Mutating a helical minibinder against a GntR-type domain

The target is a bacterial HTH gntR-type domain-containing protein: MKFDETKPIYLQIKEEIENAIISGALKEDEVIPSIRVLAQQYKLNPQTVSNAVSELLNEGYLYKKRGIGMFVQSGSKQKLKKRRSEEFRQKDLKKVILKSRSLGIERDDLIEIIDSLYLKEY

The starting design is a 72-residue minibinder: DDDDDEEEIETLIEVLRDILRRWREVREKARENADDPDLVEEYAEQFQELREDYRWVSYMLARAIRRLRENQ

Two binder helices cover the site. On helix 1, Thr11, Leu12, Val15 and Ile19 lie along a surface formed by the target's Val37, Gln40 and Gln41. The binder's Asp4, Glu7 and Asp18 form salt bridges with target Lys2, Lys43 and Arg36, respectively. On helix 2, Asp53 hydrogen-bonds to target Ser34, Arg55 pairs with target Glu30, and Trp56 rests against the target's Ala20, Leu26 and Pro33.

All structures and outcomes here come from comparing computed models, not from measurement. Each candidate is made from, and compared with, the working design, meaning the best so far.

1. As a result of E8I, predicted affinity decreases. The binder's Glu8, on helix 1, has no stable partner on the target, yet the isoleucine variant cannot be placed with confidence. Direct contacts do not explain the loss, and the starting sequence remains the working design.

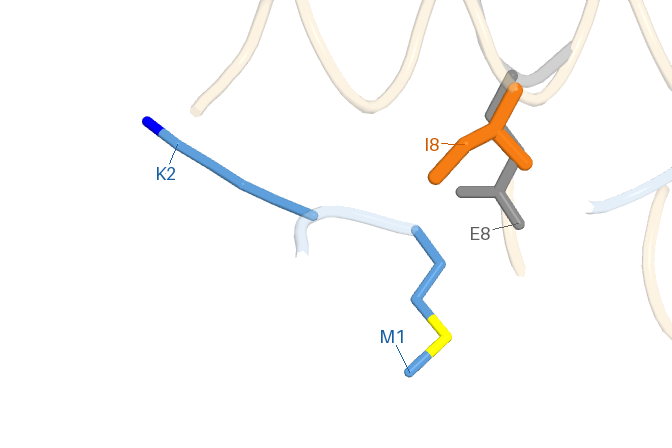
E8I overlaid on the earlier pose near target Met1 and Lys2, with the old side chain gray, the new one orange and target residues blue. Dashes in these pictures mark polar contacts in a single prediction; the discussion ignores those that don't recur across predictions.

2. On this prediction, D4E would leave binding about the same. The binder's Asp4 forms a salt bridge with target Lys2, whereas glutamate, with the same charge and one more methylene, makes no lasting contact. That suggests this bridge at the start of helix 1 contributes little. The mutation is not kept.

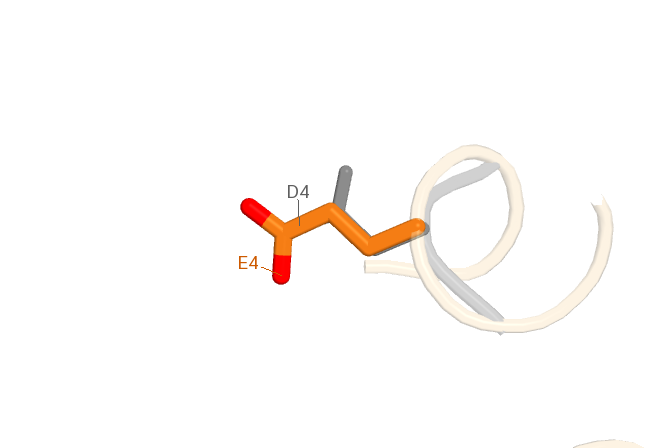
D4E, with the old binder overlaid on the new pose and no target residue near enough to draw.

3. Following I19E+D53P+R55K, modelled binding is reduced. In the working design, Ile19 lies against target Val37, Asp53 hydrogen-bonds to target Ser34, and Arg55 pairs with target Glu30. The variant has no reliable placement. Proline cannot reproduce aspartate's hydrogen bonds and may distort helix 2, while glutamate brings charge to a nonpolar contact, but the individual costs cannot be separated.

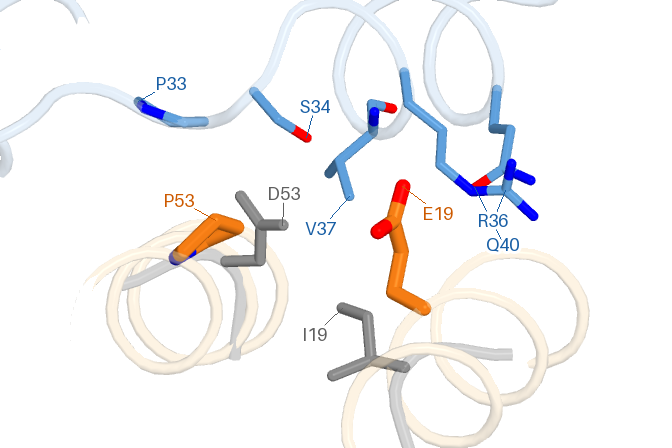
D53P and I19E overlaid on the earlier pose, with target Ser34, Arg36 and Val37.

4. Carrying R55L, the binder is expected to bind more weakly than the working design. Leucine cannot replace the salt bridge from binder Arg55 to target Glu30, and the binding geometry becomes uncertain. Since leucine generally suits a helix, the missing charge seems the likelier cause.

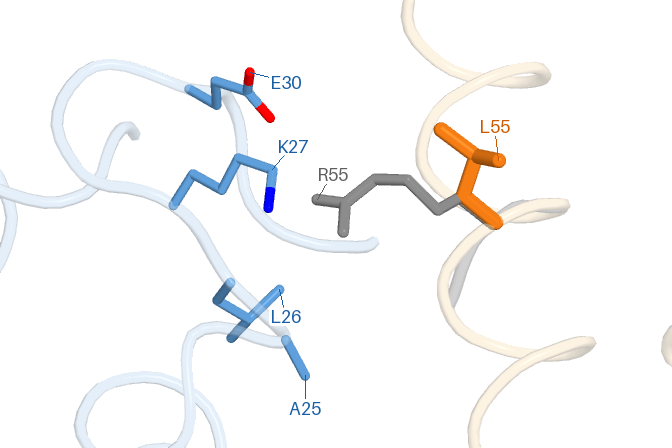
R55L overlaid on the earlier pose, with target Ala25, Leu26, Lys27 and Glu30.

5. As a result of D1N+E7Q+M60F, computed affinity falls. Beforehand, the binder's Asp1 sits in a loop with no regular partner, Glu7 pairs with target Lys43, and Met60 on helix 2 grazes target Gln41. The new contacts cannot be read reliably. Neutralizing the salt bridge could hurt, as could fitting a rigid ring where a flexible chain was.

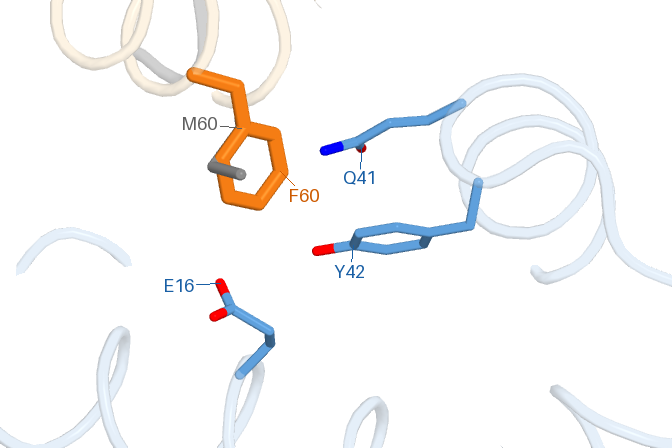
M60F overlaid on the earlier pose, with target Glu16, Gln41 and Tyr42.

6. On this prediction, E8K+R22Y+D53S would make binding weaker. The binder's Arg22, on helix 1, lies against target Arg36, so tyrosine should remove some repulsion, but no convincing complex emerges. Serine may be too short to reproduce the bonds from binder Asp53 to target Ser34. The charge reversal at binder position 8 is another possible cause.

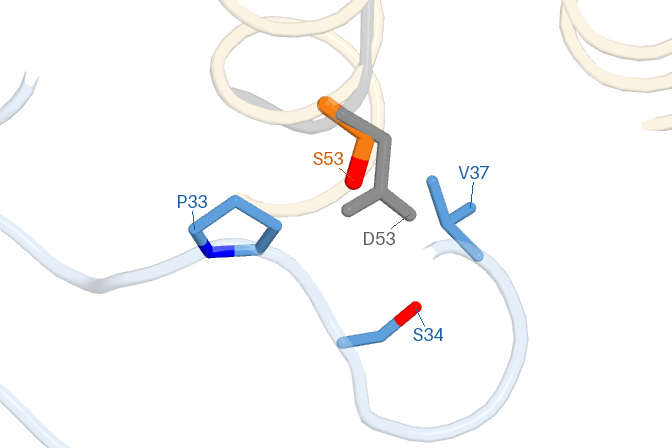
D53S overlaid on the earlier pose, with target Pro33, Ser34 and Val37.

7. Following V15H+R22Q+E49I, predicted binding is reduced. Originally, binder Val15 nestles against target Val37 and Gln40, binder Arg22 meets target Arg36, and Glu49 on helix 2 touches target Ser34. Where the replacements sit is uncertain. Histidine may be too large and polar for the valine's place, and isoleucine offers the target serine no polar partner, though neither is tested alone.

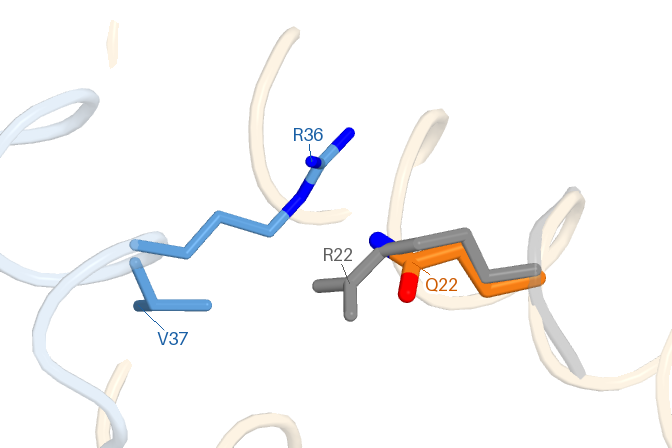
R22Q overlaid on the earlier pose, with target Arg36 and Val37.

8. Carrying V15T, the binder is predicted to hold the target less tightly than the working design. Threonine has nearly valine's shape but trades a methyl for a hydroxyl, at the position that meets target Val37 and Gln40. The variant's placement is doubtful, so the reason is an inference: this contact seems to need a nonpolar side chain, which also fits the histidine result.

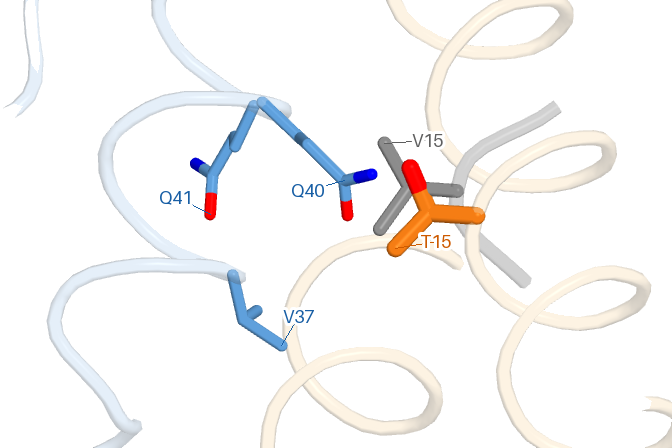
V15T with target Val37, Gln40 and Gln41.

9. As a result of E8Y+L12R+R22I, modelled affinity decreases. All three lie on helix 1, where Glu8 has no fixed partner, Leu12 leans on target Gln41, and Arg22 lies beside target Arg36. The variant gives no trustworthy arrangement. A long, charged arginine may disrupt the leucine's packing, but the other mutations could contribute.

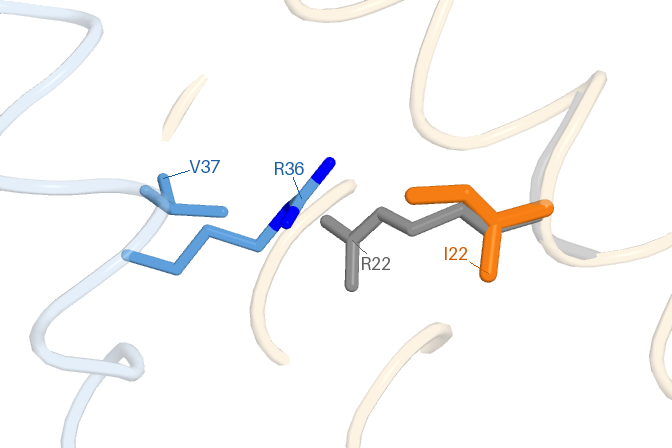
R22I overlaid on the earlier pose, with target Arg36 and Val37.

10. On this prediction, E7Y+E8K+I19Y would weaken binding. The binder gives up the acid that pairs with target Lys43, gains a positive charge next to that position, and replaces the isoleucine on target Val37 with a bulkier ring. With the new geometry unresolved, both poorer charge matching and crowding are plausible.

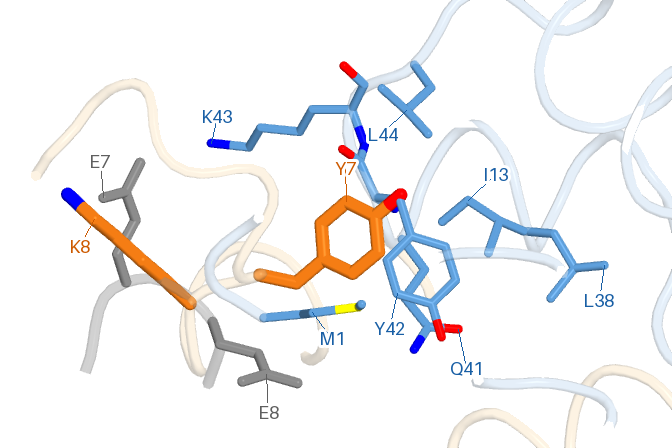
E7Y and E8K overlaid on the earlier pose, with target Met1, Gln41, Tyr42 and Lys43.

11. Following E8K alone, computed binding is reduced. As with isoleucine, the complex becomes uncertain even though binder Glu8 has no persistent contact to lose. Every replacement so far removes a negative charge, so the acid may help through longer-range attraction to the target or by stabilizing helix 1. The contacts cannot settle this.

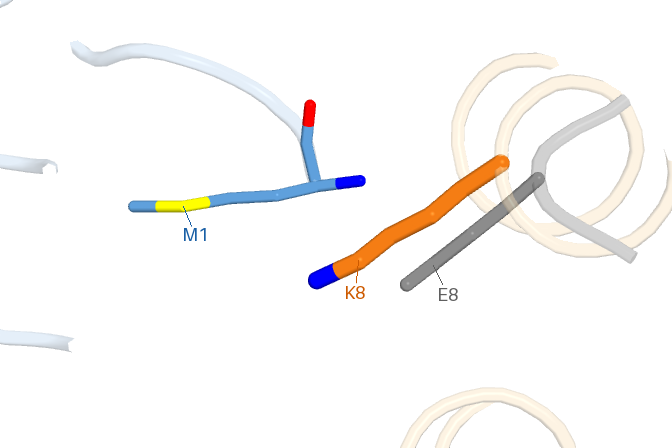
E8K with target Met1.

12. Carrying R22E+D53S+Y59M, the binder is expected to be weaker than the working design. Glutamate could in principle pair with target Arg36, but no dependable model shows it. The binder also loses Asp53, its link to target Ser34, and the Tyr59 ring that helix 2 rests on target Ala25. Every candidate lacking that aspartate fares worse, although always alongside other mutations. The working design is still the starting sequence.

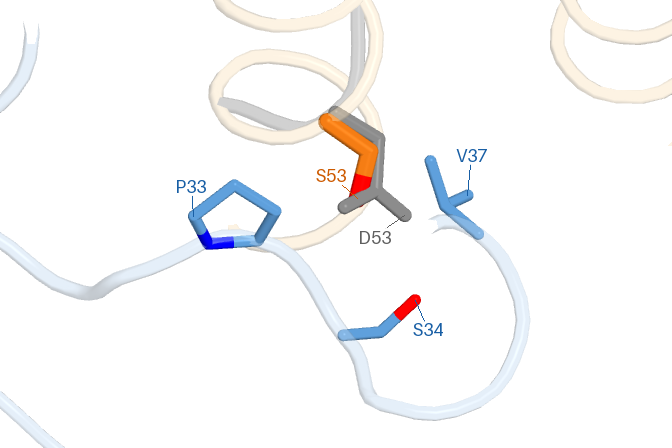
D53S overlaid on the earlier pose, with target Pro33, Ser34 and Val37.

13. As a result of E49Q, predicted affinity increases greatly. Binder Glu49 simply rests against target Ser34, while glutamine keeps that contact and adds a hydrogen bond to the backbone of target Ile32. An amide can donate a hydrogen bond to a backbone carbonyl, which a carboxylate cannot, and this probably underlies the gain. Nearby, binder Glu45 now settles against target Ile68. This candidate becomes the working design.

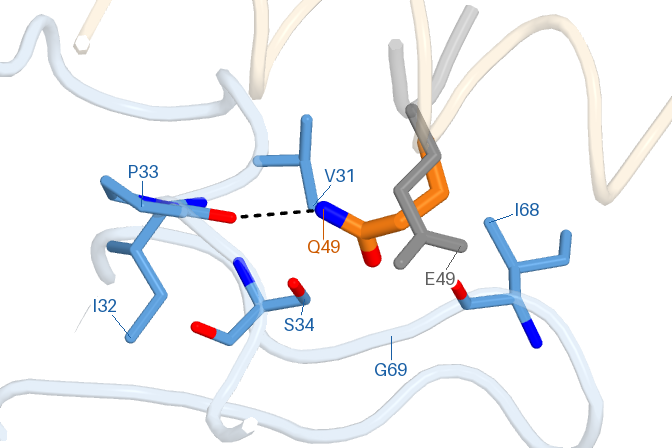
E49Q with target Val31, Ile32, Pro33, Ser34 and Ile68.

14. On this prediction, D4Y+R22T+Y59V would make binding much weaker. The mutations remove the binder side chains that meet target Lys2, Arg36 and Ala25, respectively, and leave no well-defined complex. Threonine and valine both branch at the beta carbon and tend to destabilize helices, which may add to any lost contacts. No single mutation can be blamed, and none is kept.

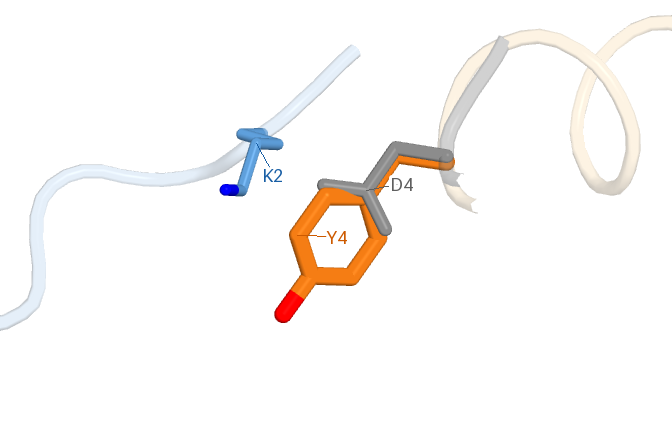
D4Y overlaid on the earlier pose, with target Lys2.

15. Following D4E+E45G+Y59L, modelled binding is enhanced. This time binder Glu4 keeps the salt bridge to target Lys2 and also lies against it. On helix 2, Gly45 and Leu59 only brush target Ile68 and Ala25, where their predecessors sat firmly, and Met60 loses its packing against target Gln41. These mostly lighter contacts do not readily explain the gain, and D4E alone made little difference earlier. All three mutations join E49Q in the working design.

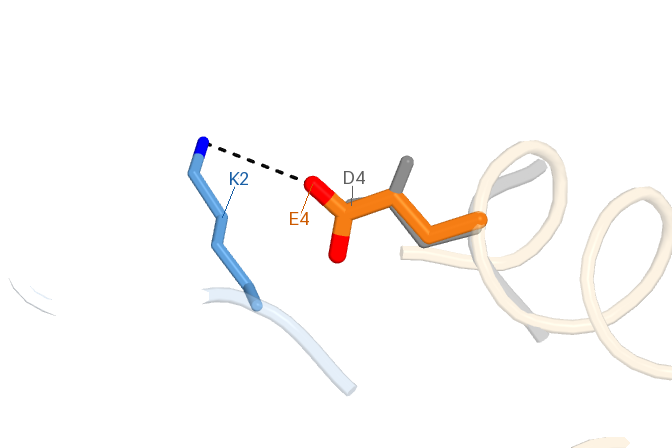
D4E with target Lys2.

16. Carrying Q48V+E52G+M60Q, the binder is predicted to be stronger than the working design. On helix 2, Gln48 only skims target Val31, Ile68 and Phe71, whereas valine sits squarely against that isoleucine. Binder Glu52 covers target Val31, Ile32 and Pro33, while glycine retains just a faint contact with the first. Binder position 60 stays marginal at target Gln41, and binder Thr11 loses its hydrogen bond to target Lys43. The new hydrophobic contact and the removal of an acid from a nonpolar surface could each help, but neither is isolated. All three mutations are kept.

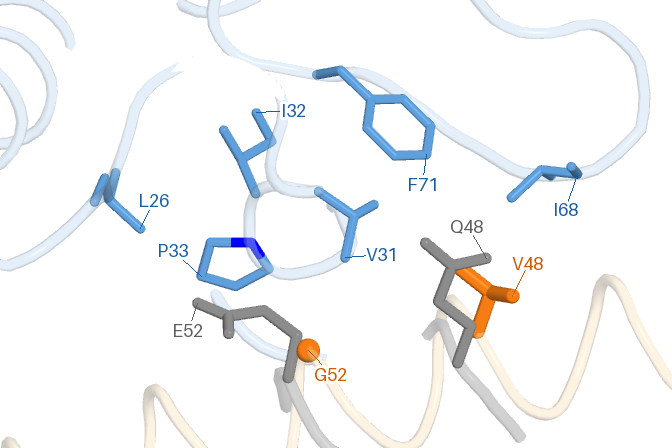
E52G and Q48V with target Val31, Ile32, Pro33, Ile68 and Phe71.

The best design overall is candidate 16, which carries D4E+E45G+Q48V+E49Q+E52G+Y59L+M60Q. It is predicted to bind far better than the starting design, and its interface is modelled with confidence.

Its sequence is: DDDEDEEEIETLIEVLRDILRRWREVREKARENADDPDLVEEYAGQFVQLRGDYRWVSLQLARAIRRLRENQ

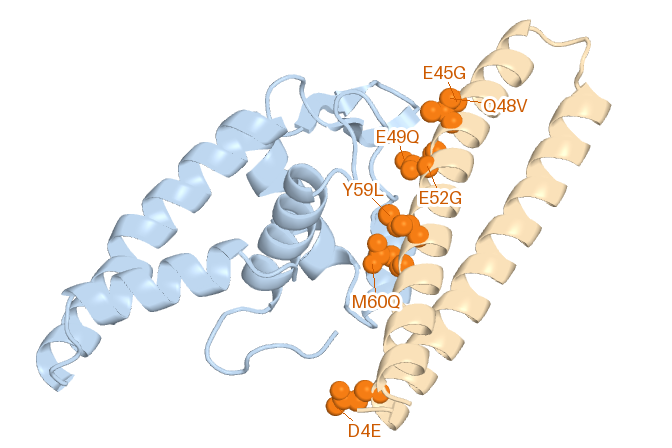
The whole final complex, with the target pale blue, the binder pale orange and side chains that differ from the start as orange spheres.

For this target, the predictions favor well-matched hydrogen bonds to the stretch from target Ile32 to Ser34. The clearest preference is for glutamine over glutamate at binder position 49, the only gain traced to a single mutation. Binder Asp53 bonds to both the backbone and side chain of target Ser34 and appears worth keeping, although it is only ever replaced in combinations.

Around these bonds, the favored models use nonpolar packing. Binder Val15 and Ile19 cover target Val37, binder Thr11 and Leu12 meet target Gln41, and binder Val48 and Leu59 rest on target Ile68 and Ala25. Binder Trp56 spans the target's Ala20, Leu26, Pro33 and Leu38 and hydrogen-bonds to its Gln41, so it looks central, though no candidate tests it. Helix 1 also keeps its acids, with Glu7 facing target Lys43 and Asp18 facing target Arg36.

The predictions disfavor a polar side chain at binder position 15, isoleucine or lysine in place of binder Glu8, and leucine in place of binder Arg55. Neither of those last two residues is among the final design's steady contacts, so a charged position should not be assumed free to change just because it lacks a visible partner.